Mutating a minibinder against a cyanobacterial PIN domain

The surface covered by the binder was a largely hydrophobic patch on a PIN domain-containing protein from Cyanophyceae, made up of a strand near the N-terminus and the helices that follow it. The binder, a 92-residue miniprotein, paired its first strand with that target strand and laid two helices alongside.

Target sequence: MDNKPPIKVIIDTNLWISFLIGKQLAGLKYLLIEKTLVPIFSPQLLNEINLVTKRPKLQKHFSQRKVQELLELLSIIGLCIEALR

Starting binder: SEEELKRFVAIGDPNEMVVVLVLSEDGKYIDIYVATAREEDVSKLRDLAQYLYNTLSGKDEPIKNPETFRIDVEIDGELILYHVFKAPVRLN

In silico complex, binder last:
């Protein structure tokens, strides 16, 4: 496993929400923290995460602080892409 | 859905393999999609999918219920054929 190149990955909004709720996604956390996977996202995806996580039905499962921590992590470890080249 | 997969794949670079991770509708699986537009990379899709499957599942076993298929993705007004390998991973 030590000789793995970074892999660009696109993760849908619902999976990000499950990550915030704290479902057991230990393997995904490992891949992101170790930079084995590099998340690719668009400004539209970030906006969708921000909007969906403010819905009252979801806020009982996580704080907005945790949402901001996720968005900050994506900005540090991920690649933002606006459109196809 | 296939249309959603095409939108995700189109964000990537057609000269590179791309991975898409999607939560299943029932919330019980992560669907791993590994895709390439390059014929020389098609044989690499299974190995990459197997690695991701093992890491996400915490197991060392052959992928259960794998699927392969092709999709046409529009990039810069051209349709580009992608080969896709799908591996569902059951969440705990």
């Amino acid at each position: 496993m030590d000789n793995k190149p970074p892999i660009k990955v696109i993760i849908d909004t619902n999976l990000w929400i499950s990550f915030l709720i704290g479902k057991q996604l230990a393997g995904l956390k490992y891949l992101l923290i170790e930079k084995t996977l590099v998340p690719i996202f668009s400004p539209q995806l970030l906006n969708e995460i921000n909007l969906v996580t403010k819905r009252p039905k979801l806020q009982k499962h996580f704080s907005q602080r945790k949402v901001q921590e996720l968005l900050e992590l994506l900005s540090i470890i991920g690649l933002c892409i606006e459109a196809l080249r | 859905s296939e249309e959603e997969l095409k939108r995700f794949v189109a964000i990537g670079d057609p000269n590179e393999m791309v991975v898409v991770l999607v939560l299943s509708e029932d919330g019980k699986y992560i669907d791993i999609y590994v895709a390439t537009a390059r014929e020389e990379d098609v044989s690499k899709l299974r190995d990459l999918a197997q690695y991701l499957y093992n890491t996400l599942s915490g197991k060392d076993e052959p992928i259960k219920n794998p699927e392969t298929f092709r999709i046409d993705v529009e990039i810069d007004g051209e349709l580009i054929l992608y080969h896709v390998f799908k591996a569902p991973v059951r969440l705990n």

All structures and outcomes here were computed, not measured. Each mutant was compared with the parent, the best design up to that point. Mutations always refer to the binder.

The first mutant was D76G+L79E. Binder loop residue D76 had grazed target R85, while L79, in the fourth strand, had no lasting contact. In the prediction, this looked like a wash. Neither new residue engaged the target, suggesting that these positions contributed little.

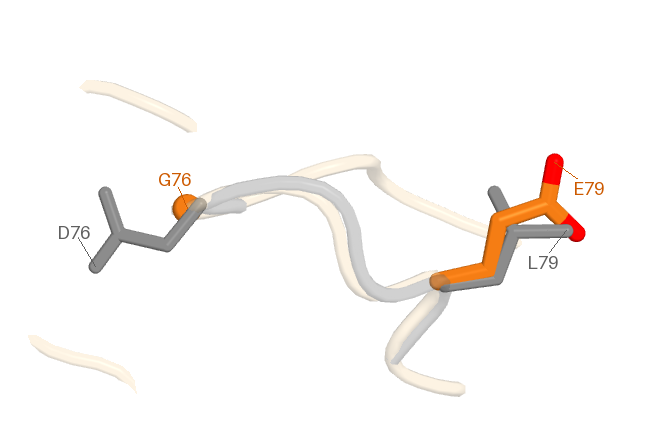
D76G+L79E, with no target residue near enough to draw; in all close-ups, old side chains are gray, new ones orange and target residues blue. These views use one predicted model apiece and draw its polar contacts as dashes; the text goes by what most predictions agree on, which may be fewer bonds.

A10L+E74D changed two residues without steady target contacts, in the first helix and third strand. Predicted engagement persisted essentially unchanged. Binder L10 reached target R85, but this peripheral contact brought no evident gain.

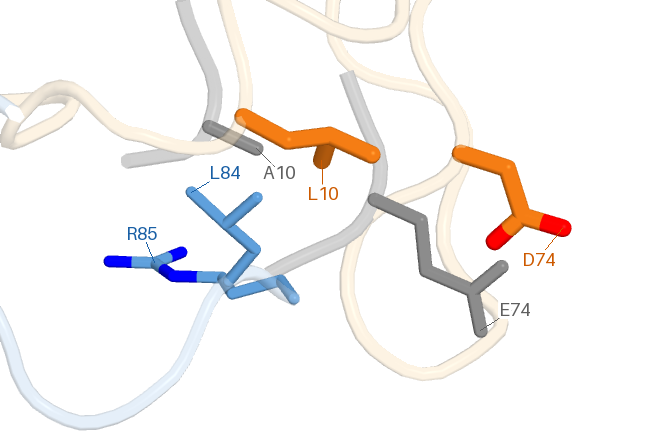
A10L+E74D, with target L84 and R85.

L21D+D76E altered the first strand and revisited the loop near target R85. Binder L21 had packed against target V9 and I11, and its backbone had hydrogen-bonded to I10 and D12. The pair produced far looser predicted binding, with no reliable pose. Since position 76 had tolerated glycine, the likelier cause was L21D, which put a charge among hydrophobic side chains.

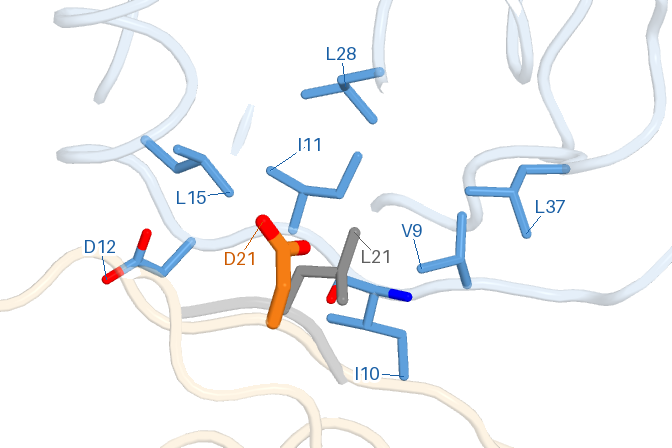
L21D overlaid on the parent's pose, with target V9, I11, L28 and L37.

Y51L+T55H lay in the second helix, where binder Y51 had touched target M1 and L31, and T55 had also met L31. Predicted affinity was similar to the parent's. Binder H55 still touched target L31, whereas L51 lost its contacts, so the tyrosine seemed dispensable.

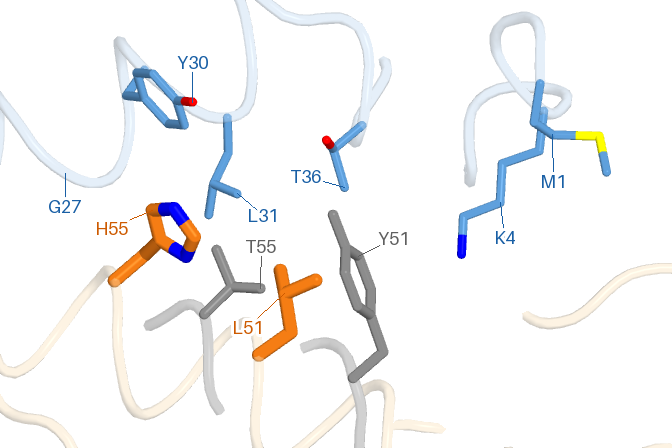
Y51L+T55H, with target M1, Y30, L31 and T36.

I30K+T55V replaced a second-strand isoleucine resting on target L15 and the threonine beside target L31. The mutant performed far worse than the parent in the model, and no dependable pose emerged. Burying lysine against a leucine was a plausible cause, although valine, which suits helices poorly, could have contributed.

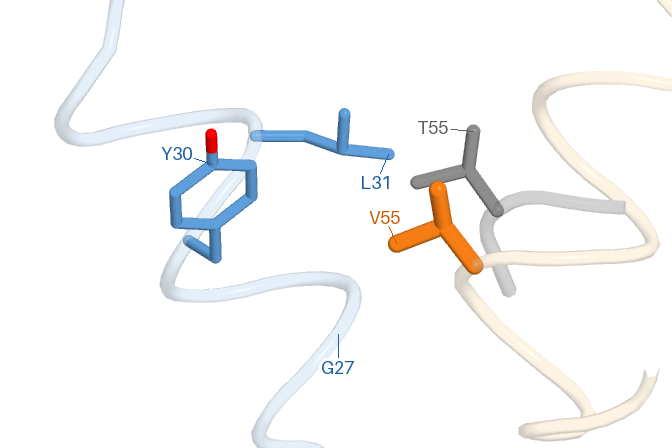
T55V, with target G27, Y30 and L31.

In F8I+D76A, binder F8 of the first helix had covered target I10 and D12, and D76 had brushed target R85. With these mutations, binding was predicted to be maintained. Binder I8 kept only the contact with target I10, and A76 made none. An aromatic ring was apparently unnecessary at position 8.

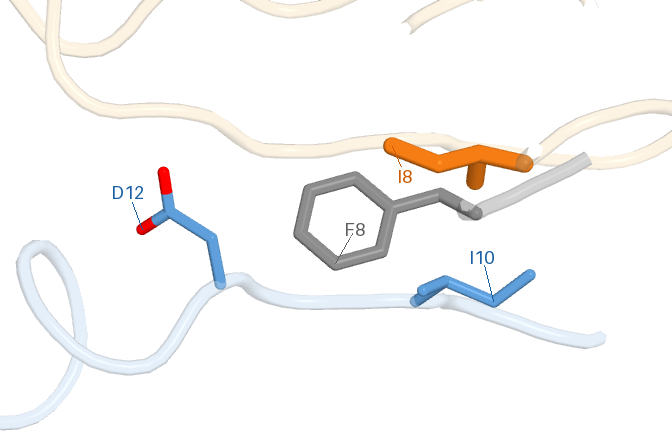
F8I, with target I10 and D12.

L21T+E74Y combined the leucine lying on target V9 and I11 with a glutamate that had no steady contact. Computationally, this looked like a large step backward, leaving no trustworthy pose. Threonine was probably too small and polar to replace the leucine, though the effect of E74Y was not separated out.

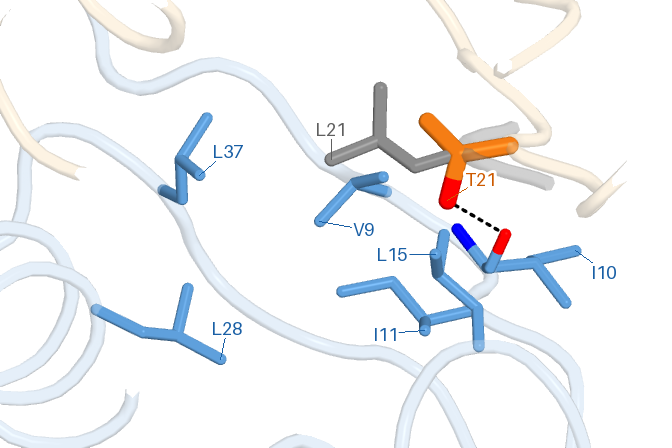
L21T, with target V9, I11, L28 and L37.

G12V+I30L changed a loop glycine with no stable contact and the isoleucine on target L15. Modelled engagement held steady. Binder V12 and E16 now packed against target K8, and L30 still met target L15. Unlike lysine, leucine preserved the hydrophobic character of position 30, which probably explained the tolerance.

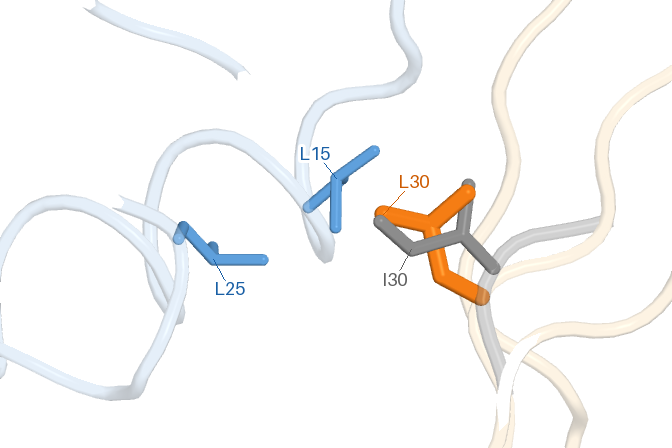
I30L, with target L15 and L25.

In L21F+L48A, binder L21 had sat against target V9 and I11, and L48, in the second helix, against target I7. The pair produced predicted binding equivalent to the parent's. Binder F21 kept the leucine's contacts and also reached target L28 and L37. Meanwhile, binder A48 lost target I7, and binder V19 lost a backbone bond to target K8. Gains and losses may have cancelled, but position 21 evidently had room for a larger hydrophobic group.

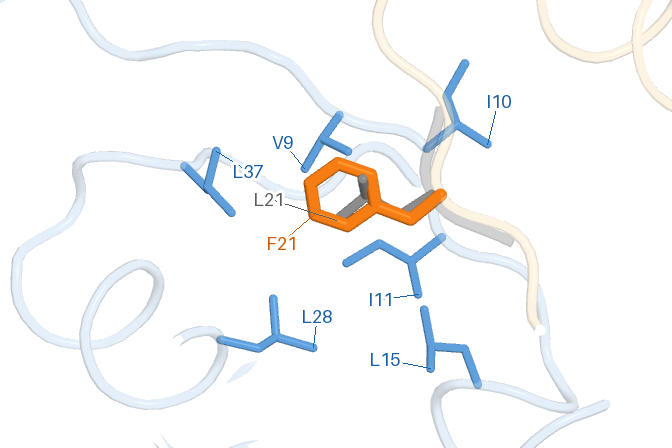
L21F, with target V9, I11, L28 and L37.

V19F+L23F altered the first strand at two places. Binder V19 had packed on target V9 and made backbone bonds to K8 and I10, while binder L23 had touched target N14 and L15. Predicted affinity was lower. Binder F19 reached target I7 but lost the bond to K8, and F23 added a hydrogen bond to target D12 involving the backbone. Binder L48 and L56 lost target I7 and G27, respectively, suggesting that the added bulk disturbed the fit.

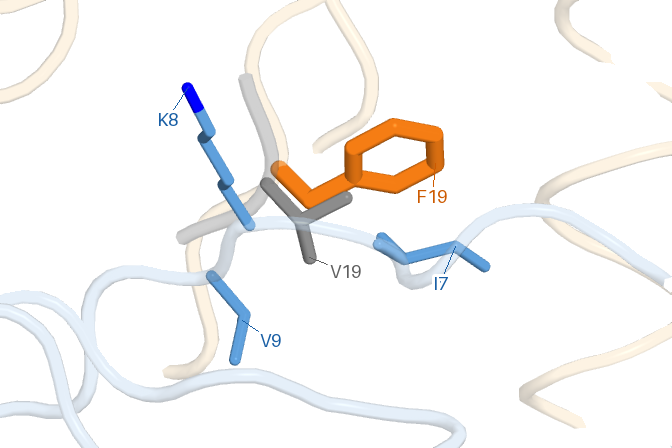
V19F, with target I7, K8 and V9.

E16R+L23Y replaced a loop glutamate salt-bridged to target K8 and the leucine on target N14 and L15. The mutant was predicted to perform far worse than the parent. Binder R16 only skimmed target P5 and P6, Y23 made the same contacts as F23 had, and binder V22 lost its packing on target D12. Reversing the charge beside a lysine was a likely cost, though the ring at position 23 might have shared the blame.

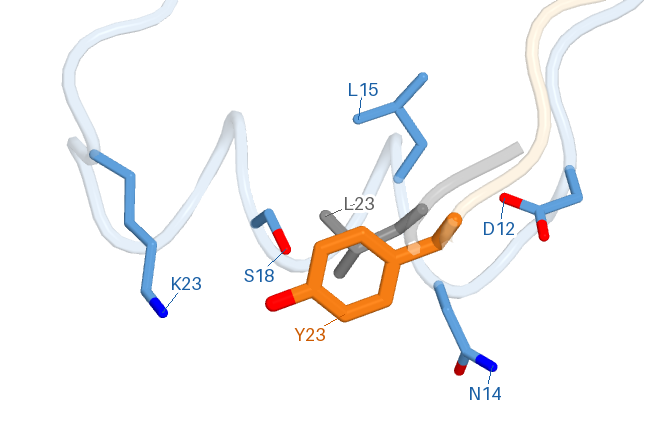
L23Y, with target D12, N14 and L15.

F8K+I11A changed the first helix, where binder F8 had touched target I10 and D12, and binder I11 had touched target I81. With both applied, predicted binding was enhanced, and this mutant became the parent. Both new residues packed on target I10, while binder V22 lost its packing on target D12. Lysine plausibly complemented that nearby aspartate, but no salt bridge appeared in this model, and neither mutation could be credited alone.

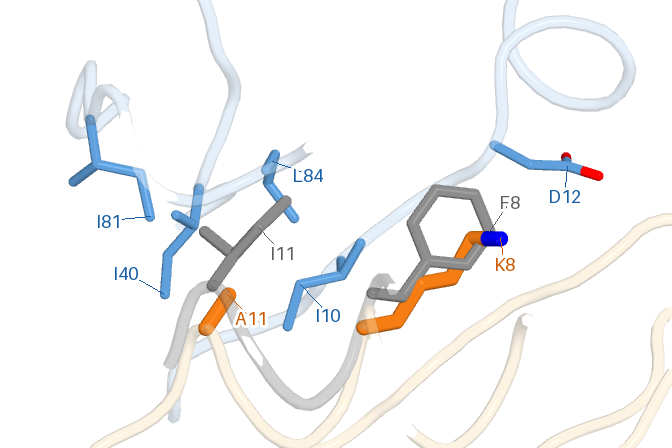
F8K+I11A, with target I10, D12, I81 and L84.

A11Q+N65D replaced the new alanine on target I10 and a loop asparagine without steady contact. The predicted result was another wash. Binder Q11 touched target I10 and I81, binder K8 gained contact with target D12, and D65 remained uninvolved. Position 11 therefore seemed not to require a small side chain.

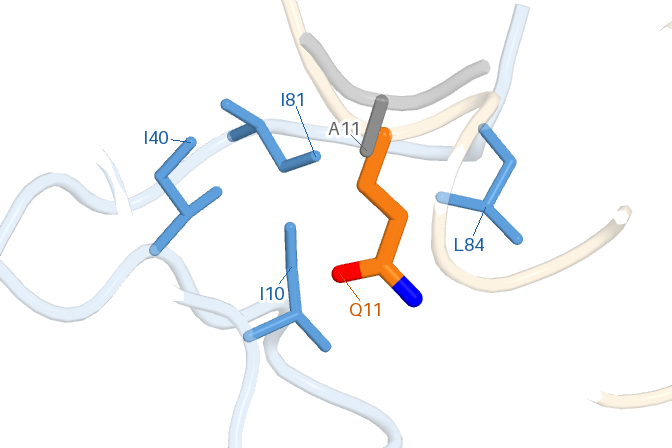
A11Q, with target I10, I40, I81 and L84.

In V22I+L52F, binder V22 of the first strand had lightly touched target D12 and L15, and L52 of the second helix had packed on target L31 and L37. Predicted engagement waned sharply. Binder I22 behaved like the valine, and F52 added target I7, but binder L56 lost target G27 and L31. The ring may have wedged the helix away from the target. Binder E4 also came near target D12, a potentially repulsive pairing.

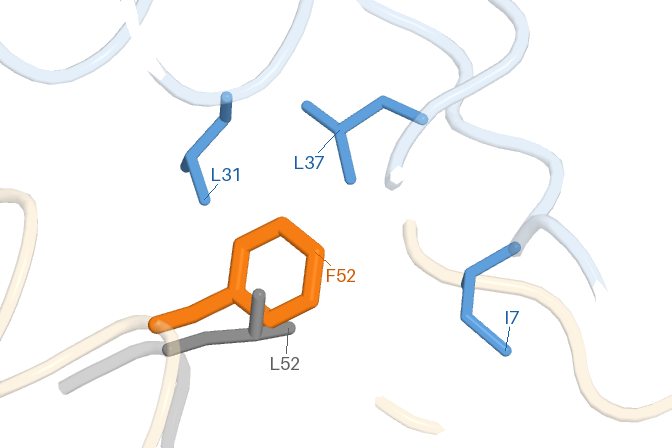
L52F, with target I7, L31 and L37.

E16P+M17F changed the loop before the first strand, where binder E16 had formed the salt bridge with target K8 and M17 had grazed target I7. The pair produced looser predicted binding. Neither new residue held a contact. Binder D13 took over the salt bridge, but V19 lost its backbone bond to target K8, and L52 lost target L31. The altered loop may have frayed the strand pairing.

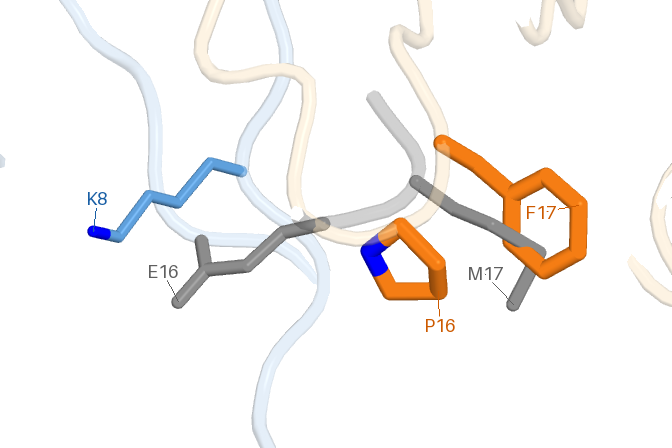
E16P+M17F, with target K8.

S1D+P88S changed the binder's N-terminus and fourth strand, neither at a steady contact. Predicted affinity was higher, and this mutant became the parent. The new residues made no lasting contacts either. Elsewhere, binder M17, V19 and I30 gained packing on target I7, L37 and F19, respectively, while binder L21 lost its backbone bond to target D12 and L56 lost target G27. The contacts did not explain the gain directly. Removing proline from a strand might have let the binder settle differently.

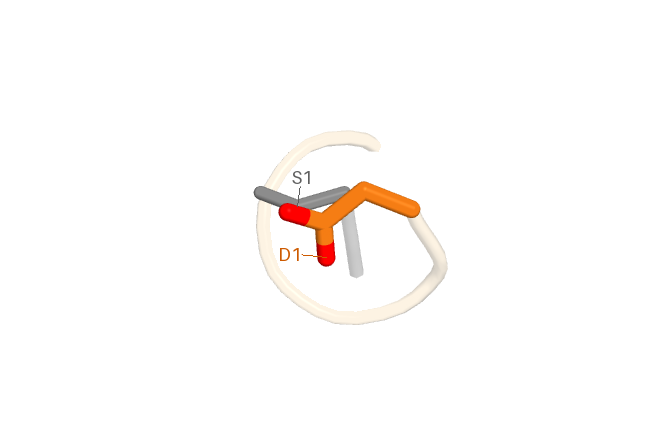
S1D, with no target residue near enough to draw.

In Y51F+S88A, binder Y51 had by now packed on target L31 and T36 and hydrogen-bonded to E34, while S88 had no steady contact. The mutant performed on par with the parent in the model. Binder F51 kept the packing without the hydrogen bond, and A88 stayed uninvolved, so the tyrosine hydroxyl appeared to add little.

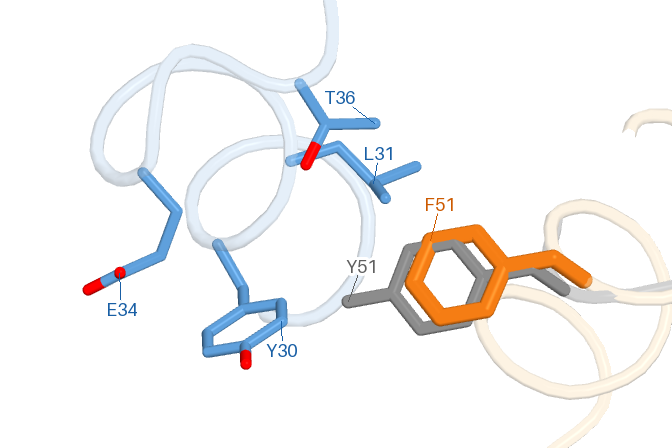
Y51F, with target Y30, L31, E34 and T36.

The best design overall carried S1D+F8K+I11A+P88S and was predicted to bind far better than the start. In its confidently modelled interface, binder K8 formed a salt bridge with target D12, and binder residues 90 to 92 contacted target S18, K23 and Q24.

Final binder: DEEELKRKVAAGDPNEMVVVLVLSEDGKYIDIYVATAREEDVSKLRDLAQYLYNTLSGKDEPIKNPETFRIDVEIDGELILYHVFKASVRLN

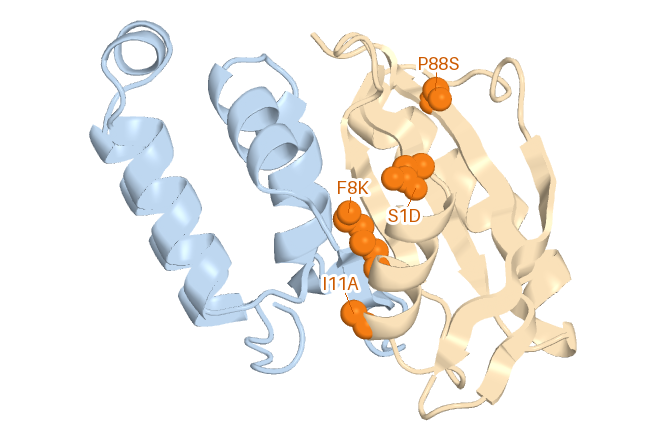
The final complex, with the target pale blue, the binder pale orange and side chains that differ from the start as orange spheres.

Overall, the predictions favored a binder strand paired with target residues 8 to 10 and supported by hydrophobic packing. On the binder, that meant valine at 19, leucine or phenylalanine at 21, leucine at 23, and isoleucine or leucine at 30, with leucines at 52 and 56 covering target L31. They also favored complementary charges at the edges: glutamate at binder position 16 for target K8, and lysine at binder position 8 for target D12. Binder positions 11 and 51 were permissive, and serine or alanine served equally at 88.

Because mutations came in pairs, the cautions remain inferences. The predictions disfavored designs with a charged or small polar residue at binder position 21, lysine at 30, arginine or proline at 16, or aromatic rings at 19, 23 or 52. Matching the size and polarity of each site appeared to matter more than adding contacts.